# Nanobody substitutions against a Comamonas DUF4124 protein

The target is a DUF4124 domain-containing protein from Comamonas.

Target sequence: MSMNKALCIAAAVLAICHNASASNWESCDLKVQVRDRQSNRAELQTRVIEAKPQAQAECPQPGSALSFRPETEDYQSELPRRQWPSPGKTVNVRYRYLDGECKERGPCRIQHYSPVPR

Starting nanobody, numbered sequentially rather than by an antibody scheme: QVQLQESGGGLVQPGGSLRLSCAASGFTFSNYWMSWVRQAPGEGREWVSVITATGGRTYYVDSVKGRFTIARDNVKNTLYLLMDSLKSDDTAVYYCAKLVLDGSRWTVDYWGQGTQVTVSS

Predicted starting complex, target first:
């Protein structure tokens, strides 16, 4: 199968196939510390400790605030709240993103954050 | 303080070319997505082009695709817009803009003062 031709046959994601190829996803390996206070119940509030880009990925800067909705490692569902890391803990997170165009709004970014064991 | 200073605008005939420049200071230029935005007389501001922090990807509004080229020099902290095949509809004040990501959208953090581009016969 040739790497230069992406065949988008998955019926469930036809709109994604029209707009982007799988080769456009970028990834960062993050280490974050969960903030002691969580003022936003919809998202996990953290501070970035370390950020390592894969290839040319653009990663959140160390020292910056980062809030996100944690997902399973396959990024197909939200992580149940009982599995969210506790305040004060340091956690490894895989950040994945896809840049695209949102028609009249210009460029936009789809983002996924998944706590990982290591 | 963040400063964005545009230059290179002027009067040009239809079909002509211009190169706009934007000198940036007061922030780490290479960490931020940048944009050109224009405002025609009596109209709202319209995004024209966007470039990623490294310059690895560029985006254009449909009306300028194939005619305009956005570029950046992260050593000189300068953003460029190369405009070819200019049309009267391109007449506007062109602004350099520093972007930040807010949710899934790129929004303007700082604007420059603008440079006038006038295309007339």
């Amino acid at each position: 199968m040739s790497m230069n031709k992406a065949l988008c046959i998955a019926a469930a994601v036809l709109a994604i196939c029209h707009n982007a190829s799988a080769s456009n996803w970028e990834s960062c390996d993050l280490k974050v510390q969960v903030r002691d206070r969580q003022s936003n119940r919809a998202e996990l509030q953290t501070r970035v400790i370390e950020a390592k880009p894969q290839a040319q990925a653009e990663c959140p800067q160390p020292g910056s605030a980062l809030s996100f909705r944690p997902e399973t490692e396959d990024y197909q569902s939200e992580l149940p709240r009982r599995q969210w890391p506790s305040p004060g803990k340091t956690v490894n997170v895989r950040y994945r993103y896809l840049d695209g165009e949102c028609k009249e709004r210009g460029p936009c970014r789809i983002q996924h954050y998944s706590p990982v064991p290591r | 303080q963040v400063q964005l200073q545009e230059s290179g605008g002027g009067l040009v005939q239809p079909g002509g070319s211009l190169r706009l420049s934007c000198a940036a200071s007061g922030f780490t230029f290479s960490n931020y997505w940048m944009s050109w935005v224009r405002q025609a007389p009596g109209e709202g501001r319209e995004w024209v082009s966007v470039i990623t922090a490294t310059g690895g990807r560029t985006y254009y509004v449909d009306s300028v695709k194939g005619r305009f080229t956005i570029a950046r020099d992260n050593v000189k902290n300068t953003l460029y817009l190369l405009m070819d095949s200019l049309k009267s509809d391109d007449t506007a004040v062109y602004y350099c803009a520093k972007l930040v990501l807010d949710g899934s959208r790129w929004t303007v953090d700082y604007w420059g003062q603008g440079t006038q581009v006038t295309v007339s016969s």

All structures and effects on binding here are computed predictions, plausible guesses rather than measurements.

## CDR2 and CDR3 along the target's strands

Mutant 1. Binder Arg57 in CDR2 forms a salt bridge with target Glu26, while binder Arg105 in CDR3 lies near the target's own Arg105. Is Arg57→Lys/Arg105→Phe predicted to be deleterious to binding?

Result: No; it is predicted to be advantageous and becomes the baseline, the design on which further mutants are built. Lys57 makes no lasting contact, while Phe105 rests against target Cys102, Arg105 and Cys108. Trading charge repulsion for aromatic packing probably helps, though neither substitution is tested alone.

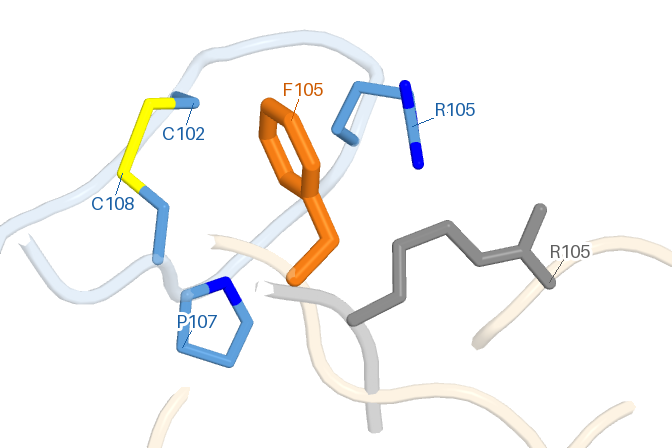
Binder Arg105→Phe, with the old side chain gray, the new one orange, and target Cys102, Arg105, Pro107 and Cys108 blue. Here and below, any dashes link polar atoms that lie close in one sampled model; the text counts only contacts that most of the models share.

Mutant 2. Next to Phe105 and its patch around target Cys102, binder Trp106 lies against target Pro107 and Arg109. Is Phe105→Asp/Trp106→Pro expected to make a weaker or stronger partner?

Result: Far weaker, by prediction. Asp105 forms a salt bridge with target Arg105 and Pro106 meets target Pro107 and Cys108, but binder Ser104 loses a hydrogen bond to the target's Arg109 backbone. The charge pair apparently cannot make up for the lost rings, and proline may strain the loop.

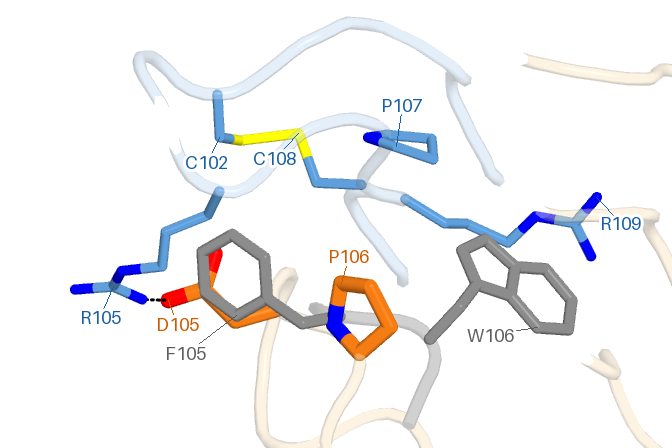
Binder Phe105→Asp/Trp106→Pro with target Cys102, Arg105, Pro107, Cys108 and Arg109.

## CDR1, CDR2 and the target's acidic patch

Mutant 3. Binder Thr52 in CDR2 only grazes target Glu58. What does Thr52→Ser do to the modelled strength of the complex?

Result: It strengthens the modelled complex and joins the baseline. Ser52 also just brushes Glu58, but binder Lys57 now forms salt bridges with target Glu26 and Asp99. Binder Trp33 leaves target Pro107, and binder Trp47 loses a hydrogen bond to the target's Glu104 backbone. The benefit seems indirect: removing a methyl group may let CDR2 settle differently.

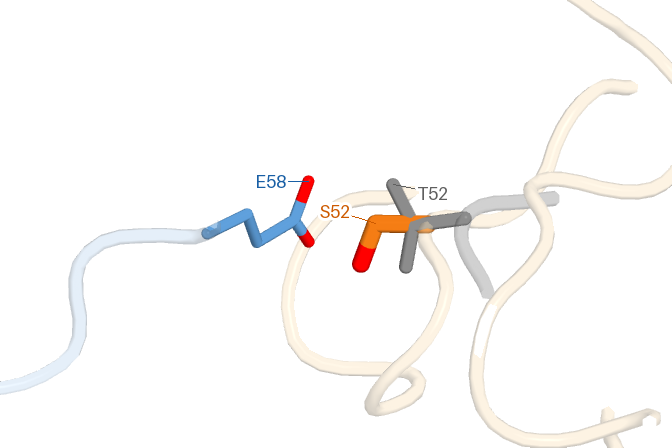
Binder Thr52→Ser with target Glu58.

Mutant 4. Binder Asn31 in CDR1 rests against target Gln61. For predicted binding, is Asn31→His an upgrade or a downgrade?

Result: Neither; it is a sideways move, and Asn31 stays. Histidine keeps the Gln61 contact, and its ring seems to add nothing.

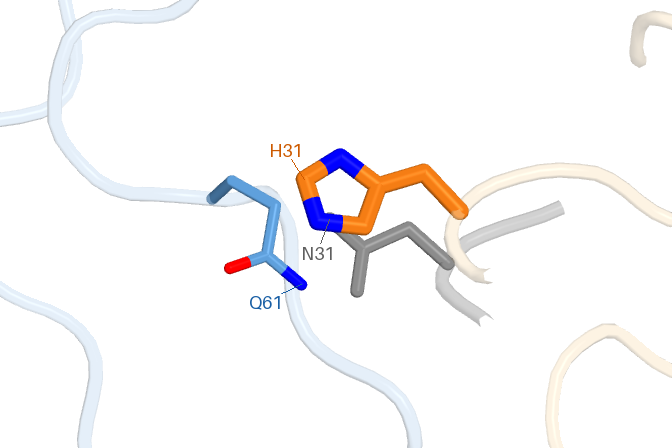
Binder Asn31→His with target Gln61.

Mutant 5. Binder Trp33 in CDR1 hydrogen-bonds to target Glu58 and lies against both it and Asp99. Binder Lys57 pairs with target Glu26 and Asp99. Does Trp33→Tyr/Lys57→Arg favour or disfavour predicted binding?

Result: It strongly disfavours it. Tyr33 hydrogen-bonds to target Arg109 instead, and Arg57 keeps only the Glu26 bridge. Binder Ser52 and Thr54 gain hydrogen bonds to Glu58, but these apparently cannot offset losses that include the hold on Asp99.

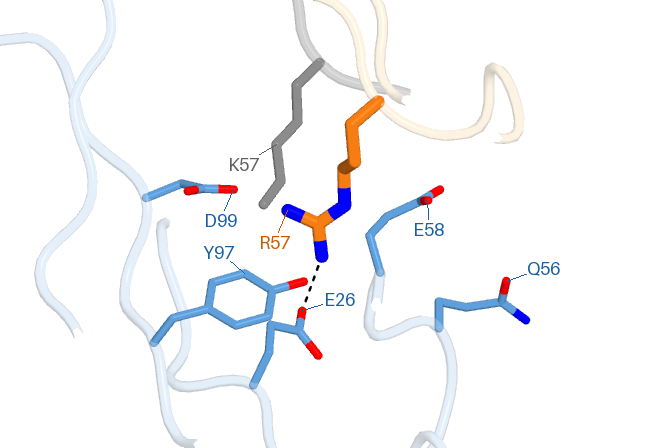
Binder Lys57→Arg with target Glu26, Glu58, Tyr97 and Asp99.

Mutant 6. Binder Asn31 touches target Gln61. Is Asn31→Thr expected to be deleterious to binding?

Result: No, it is predicted to be neutral, and the baseline stands. Threonine also meets Gln61, suggesting that this contact accepts polar side chains of different shapes.

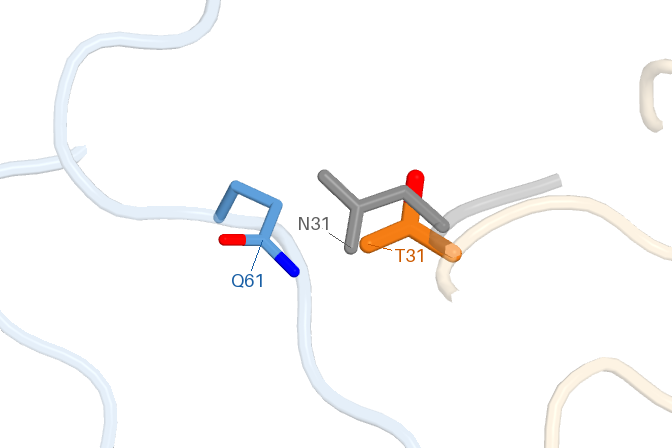
Binder Asn31→Thr with target Gln61.

Mutant 7. Binder Trp33 covers target Glu58 and Asp99, and binder Phe105 covers target Cys102, Arg105 and Cys108. Is the Trp33→Lys/Phe105→Glu mutant a weaker or stronger partner in the prediction?

Result: Much weaker, it appears. No reliable bound arrangement emerges, so new contacts cannot be read. Both charges look complementary to their target neighbours, but they probably cannot replace broad aromatic surfaces.

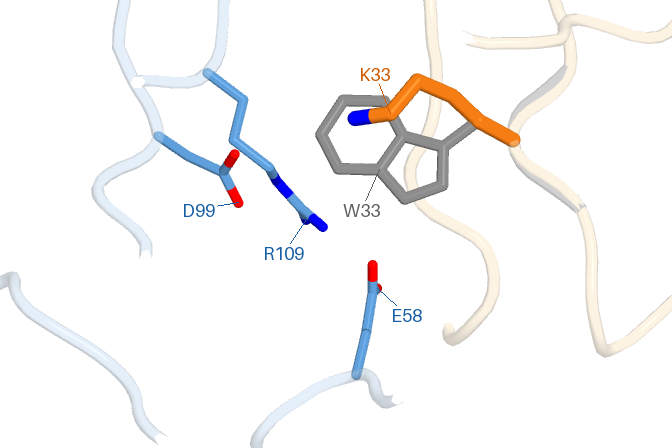
Binder Trp33→Lys, laid onto the baseline's pose, with target Glu58, Asp99 and Arg109.

Mutant 8. In CDR2, binder Ala53 scarcely reaches target Glu58, while binder Lys57 bridges target Glu26 and Asp99. What does Ala53→Asn/Lys57→Arg do to the computed strength of the complex?

Result: It weakens the computed complex. Asn53 sits against Glu58, and Arg57 keeps Asp99 but loses Glu26. As in mutant 5, arginine engages only part of the acidic pair, which may contribute to the decline.

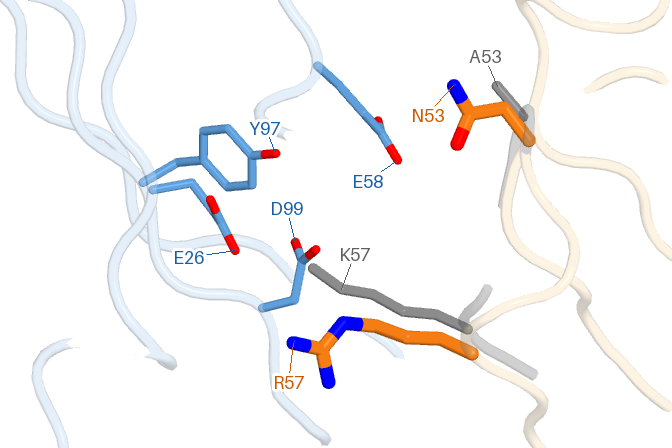
Binder Ala53→Asn/Lys57→Arg with target Glu26, Glu58, Tyr97 and Asp99.

## Across the target's strands, from Asp99 to Gln111

Mutant 9. Binder Tyr59 in CDR2 lies against target Glu101 and Pro107, and the backbone of binder Gly103 in CDR3 hydrogen-bonds to target Gln111. For predicted binding, is Tyr59→Arg/Gly103→Ala an upgrade or a downgrade?

Result: A large downgrade. The binder cannot be placed with confidence, so contacts offer no explanation. Losing the ring beside Pro107 or the backbone freedom of glycine could be responsible.

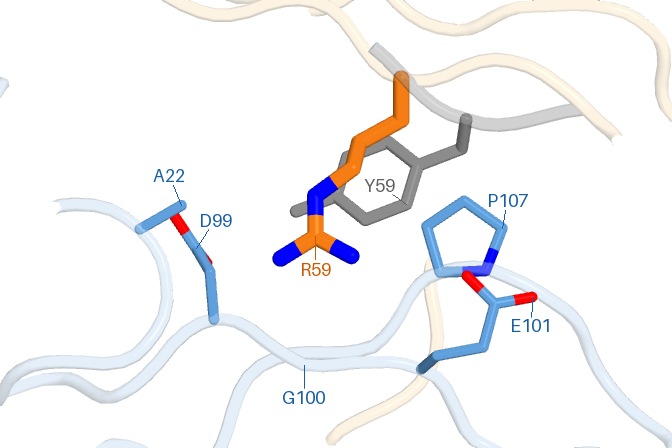
Binder Tyr59→Arg with target Asp99, Gly100, Glu101 and Pro107.

Mutant 10. In CDR3, binder Leu101 leans on target Arg109 and Gln111, and binder Ser104 hydrogen-bonds to the Arg109 backbone through both backbone and side chain. Does Leu101→Lys/Ser104→Gly favour or disfavour modelled binding?

Result: It heavily disfavours it, leaving no trustworthy complex to inspect. Lysine would bring positive charge near Arg109 and glycine removes the bonding hydroxyl, so either could be costly.

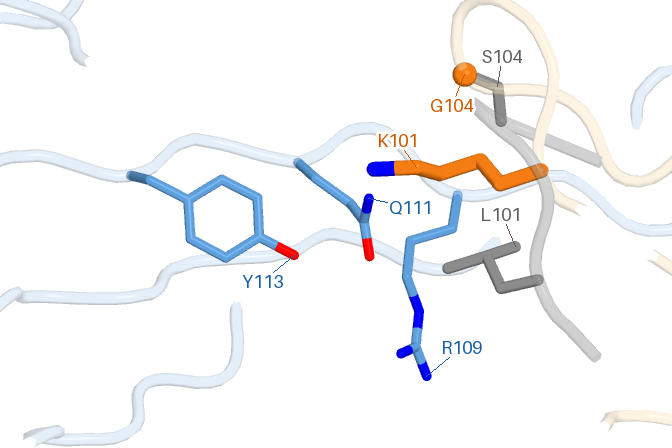
Binder Leu101→Lys/Ser104→Gly with target Arg109, Gln111 and Tyr113.

Mutant 11. Binder Trp33 contacts target Glu58 and Asp99, and binder Lys57 pairs with target Glu26 and Asp99. Is Trp33→Arg/Lys57→Arg predicted to be deleterious to binding?

Result: Yes, severely, and the binder's placement becomes uncertain. Together with mutant 7, this suggests that acidic neighbours do not make a positive charge a good replacement for tryptophan, although both mutants carry a second substitution.

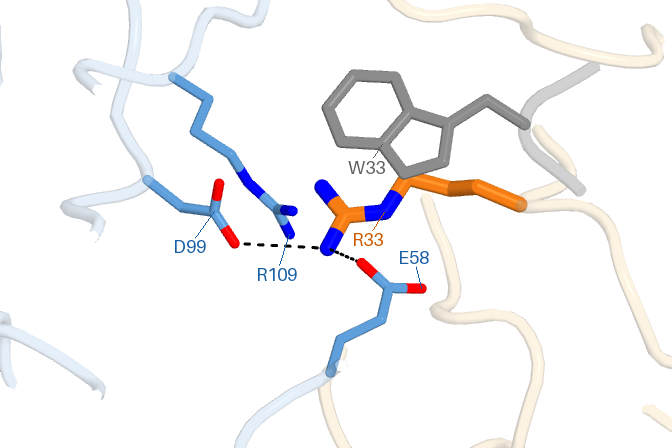
Binder Trp33→Arg with target Glu58, Asp99 and Arg109.

Mutant 12. Binder Gly103 bonds through its backbone to target Gln111, and binder Trp106 rests on target Pro107 and Arg109. Is Gly103→Asp/Trp106→Phe expected to make a weaker or stronger partner?

Result: Far weaker, by prediction. Phe106 keeps both contacts and adds target Cys108, but Asp103 gives up Gln111 and only skims Arg109. Target Glu58 now hydrogen-bonds to binder Ser52 and Thr54 instead of Trp33, so the altered CDR3 may disturb the fit more widely.

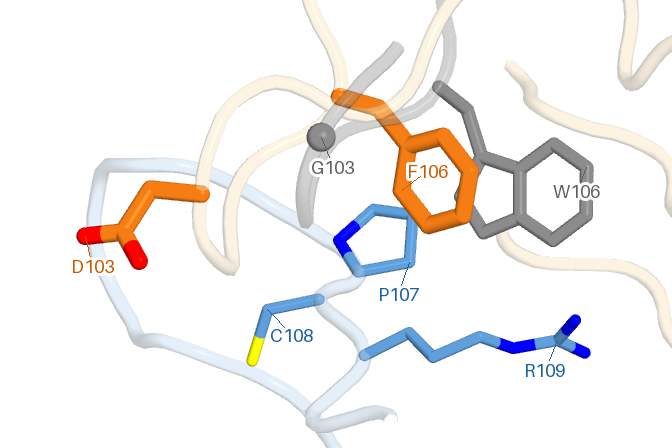
Binder Gly103→Asp/Trp106→Phe with target Pro107, Cys108 and Arg109.

Mutant 13. Binder Tyr59 contacts target Glu101 and Pro107, and binder Gly103 bonds to target Gln111. What does Tyr59→Arg/Gly103→Gln do to the predicted strength of the complex?

Result: It weakens it greatly, and no dependable pose is found. Arg59, shared with mutant 9, could be the common cause, but both mutants also remove the glycine.

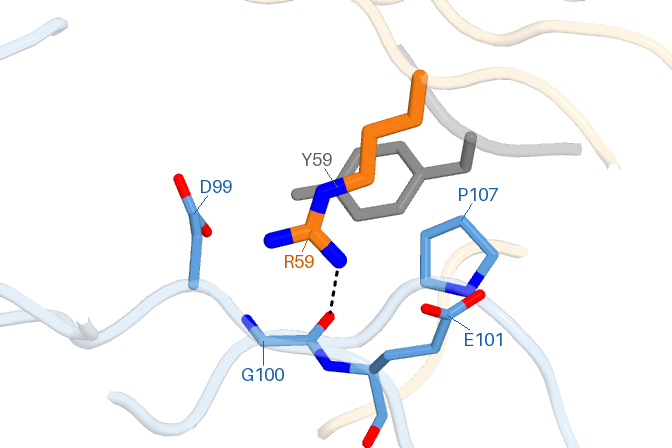
Binder Tyr59→Arg with target Asp99, Gly100, Glu101 and Pro107.

Mutant 14. The ring of binder Trp33 meets target Glu58 and Asp99, and that of binder Tyr59 meets target Glu101 and Pro107. For computed binding, is Trp33→Tyr/Tyr59→Val an upgrade or a downgrade?

Result: A steep downgrade. Tyr33 again hydrogen-bonds to target Arg109, and Val59 reaches only Glu101. The pose shifts and binder Lys57 loses Asp99, suggesting that the larger side chains help hold the binder in register.

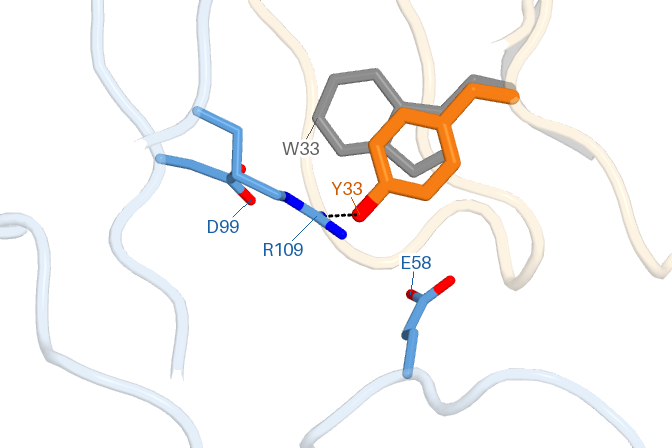
Binder Trp33→Tyr with target Glu58, Asp99 and Arg109.

Mutant 15. Binder Tyr59 and Trp106 share target Pro107, and also touch target Glu101 and Arg109, respectively. Does Tyr59→Leu/Trp106→Tyr favour or disfavour predicted binding?

Result: It strongly disfavours it. Leu59 keeps the same neighbours, Tyr106 trades Arg109 for target Cys108, and the CDR2 backbone gains hydrogen bonds to target Glu58. These contacts do not readily explain so large a drop; the smaller side chains may fill the space less well.

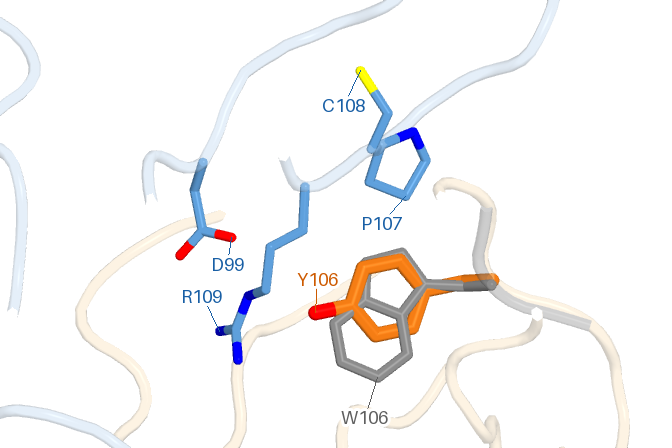
Binder Trp106→Tyr with target Asp99, Pro107, Cys108 and Arg109.

## Around the target's Glu58 loop

Mutant 16. Binder Ala53 and Thr54 in CDR2 each make only glancing contact with target Glu58. Is Ala53→Arg/Thr54→Asn expected to be deleterious to binding?

Result: No; it is predicted to be advantageous, and both substitutions enter the baseline. Arg53 lies along Glu58, forms a salt bridge with it and hydrogen-bonds to it through the binder backbone. It also bonds to the backbone of target Cys59. Asn54 merely brushes target Gln56, so arginine seems the likelier contributor, though it is not tested alone.

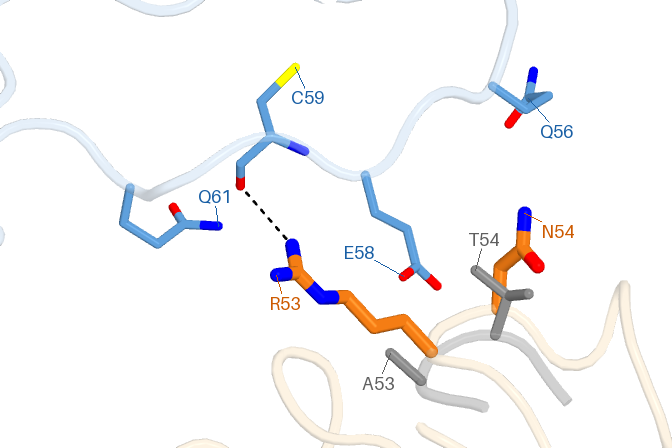
Binder Ala53→Arg/Thr54→Asn with target Gln56, Glu58, Cys59 and Gln61.

Mutant 17. Binder Trp33 still engages target Glu58 and Asp99, and binder Ser104 holds the target's Arg109 backbone. Is the Trp33→Arg/Ser104→Gly mutant a weaker or stronger partner in the prediction?

Result: Much weaker, it appears. Arg33 forms salt bridges with both acids but sits near the positive target Arg109, and binder Arg53 loses its bridge to Glu58. Gly104 keeps only the bond between backbones. Repulsion, competition for Glu58 and the missing hydroxyl may all contribute.

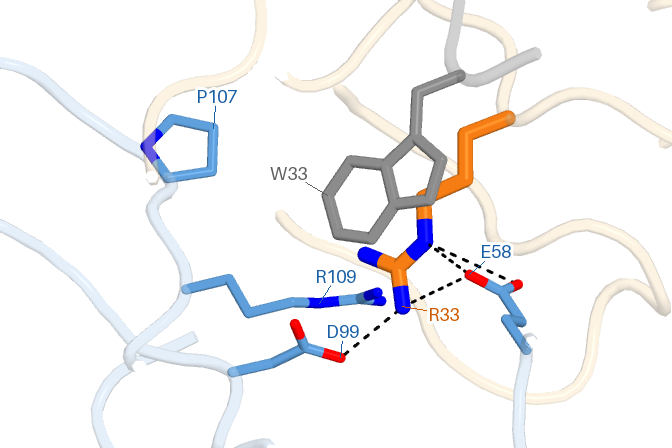
Binder Trp33→Arg with target Glu58, Asp99, Pro107 and Arg109.

Mutant 18. Binder Ser52 grazes target Glu58, while binder Arg53 grips that residue and the target's Cys59 backbone. What does Ser52→Asp/Arg53→Tyr do to the modelled strength of the complex?

Result: It weakens the modelled complex. Asp52 has no stable target contact, and Tyr53 rests on Glu58 without arginine's salt bridge or hydrogen bonds. Binder Asn31 and Trp33 also lose packing. A more negative CDR2 probably suits this acidic spot poorly.

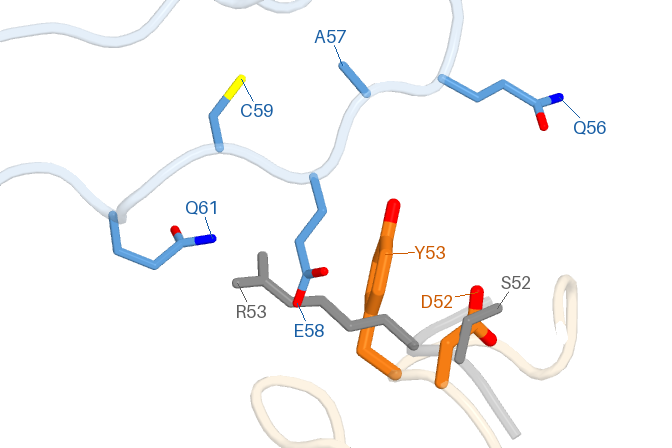
Binder Ser52→Asp/Arg53→Tyr with target Gln56, Glu58, Cys59 and Gln61.

## The whole interface

Mutant 16 is the best design overall, predicted to bind far better than the start. It carries Thr52→Ser/Ala53→Arg/Thr54→Asn/Arg57→Lys/Arg105→Phe.

Final sequence: QVQLQESGGGLVQPGGSLRLSCAASGFTFSNYWMSWVRQAPGEGREWVSVISRNGGKTYYVDSVKGRFTIARDNVKNTLYLLMDSLKSDDTAVYYCAKLVLDGSFWTVDYWGQGTQVTVSS

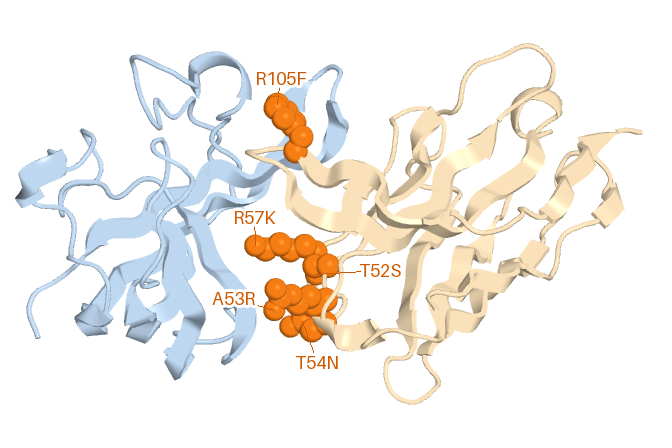
The final complex, with the target pale blue, the binder pale orange and the side chains that differ from the start as orange spheres.

Facing the target's acids, the predictions favour well-placed positive charges in CDR2: Arg53 for target Glu58, and Lys57 for target Glu26 and Asp99. A small serine at binder position 52 supports this arrangement, and binder Trp33 supplies both a broad ring and a hydrogen bond. Binder position 31 is tolerant, accepting asparagine, histidine or threonine.

Along the target's strands, they favour aromatic and nonpolar packing. Binder Trp47, Val50, Tyr59 and Trp106 surround target Pro107, while binder Phe105 covers target Cys102, Arg105 and Cys108. Binder Leu101, Gly103 and Ser104 add packing and hydrogen bonds at target Arg109 and Gln111.

Most substitutions come in pairs, so blame for any one remains an inference. With that caution, the predictions favour avoiding charged residues at binder positions 33, 59, 101 and 105, smaller side chains at 33, 59 and 106, an acid at 52, and the loss of Gly103 or Ser104. On this target, they favour adding salt bridges alongside the aromatic contacts while leaving those rings in place.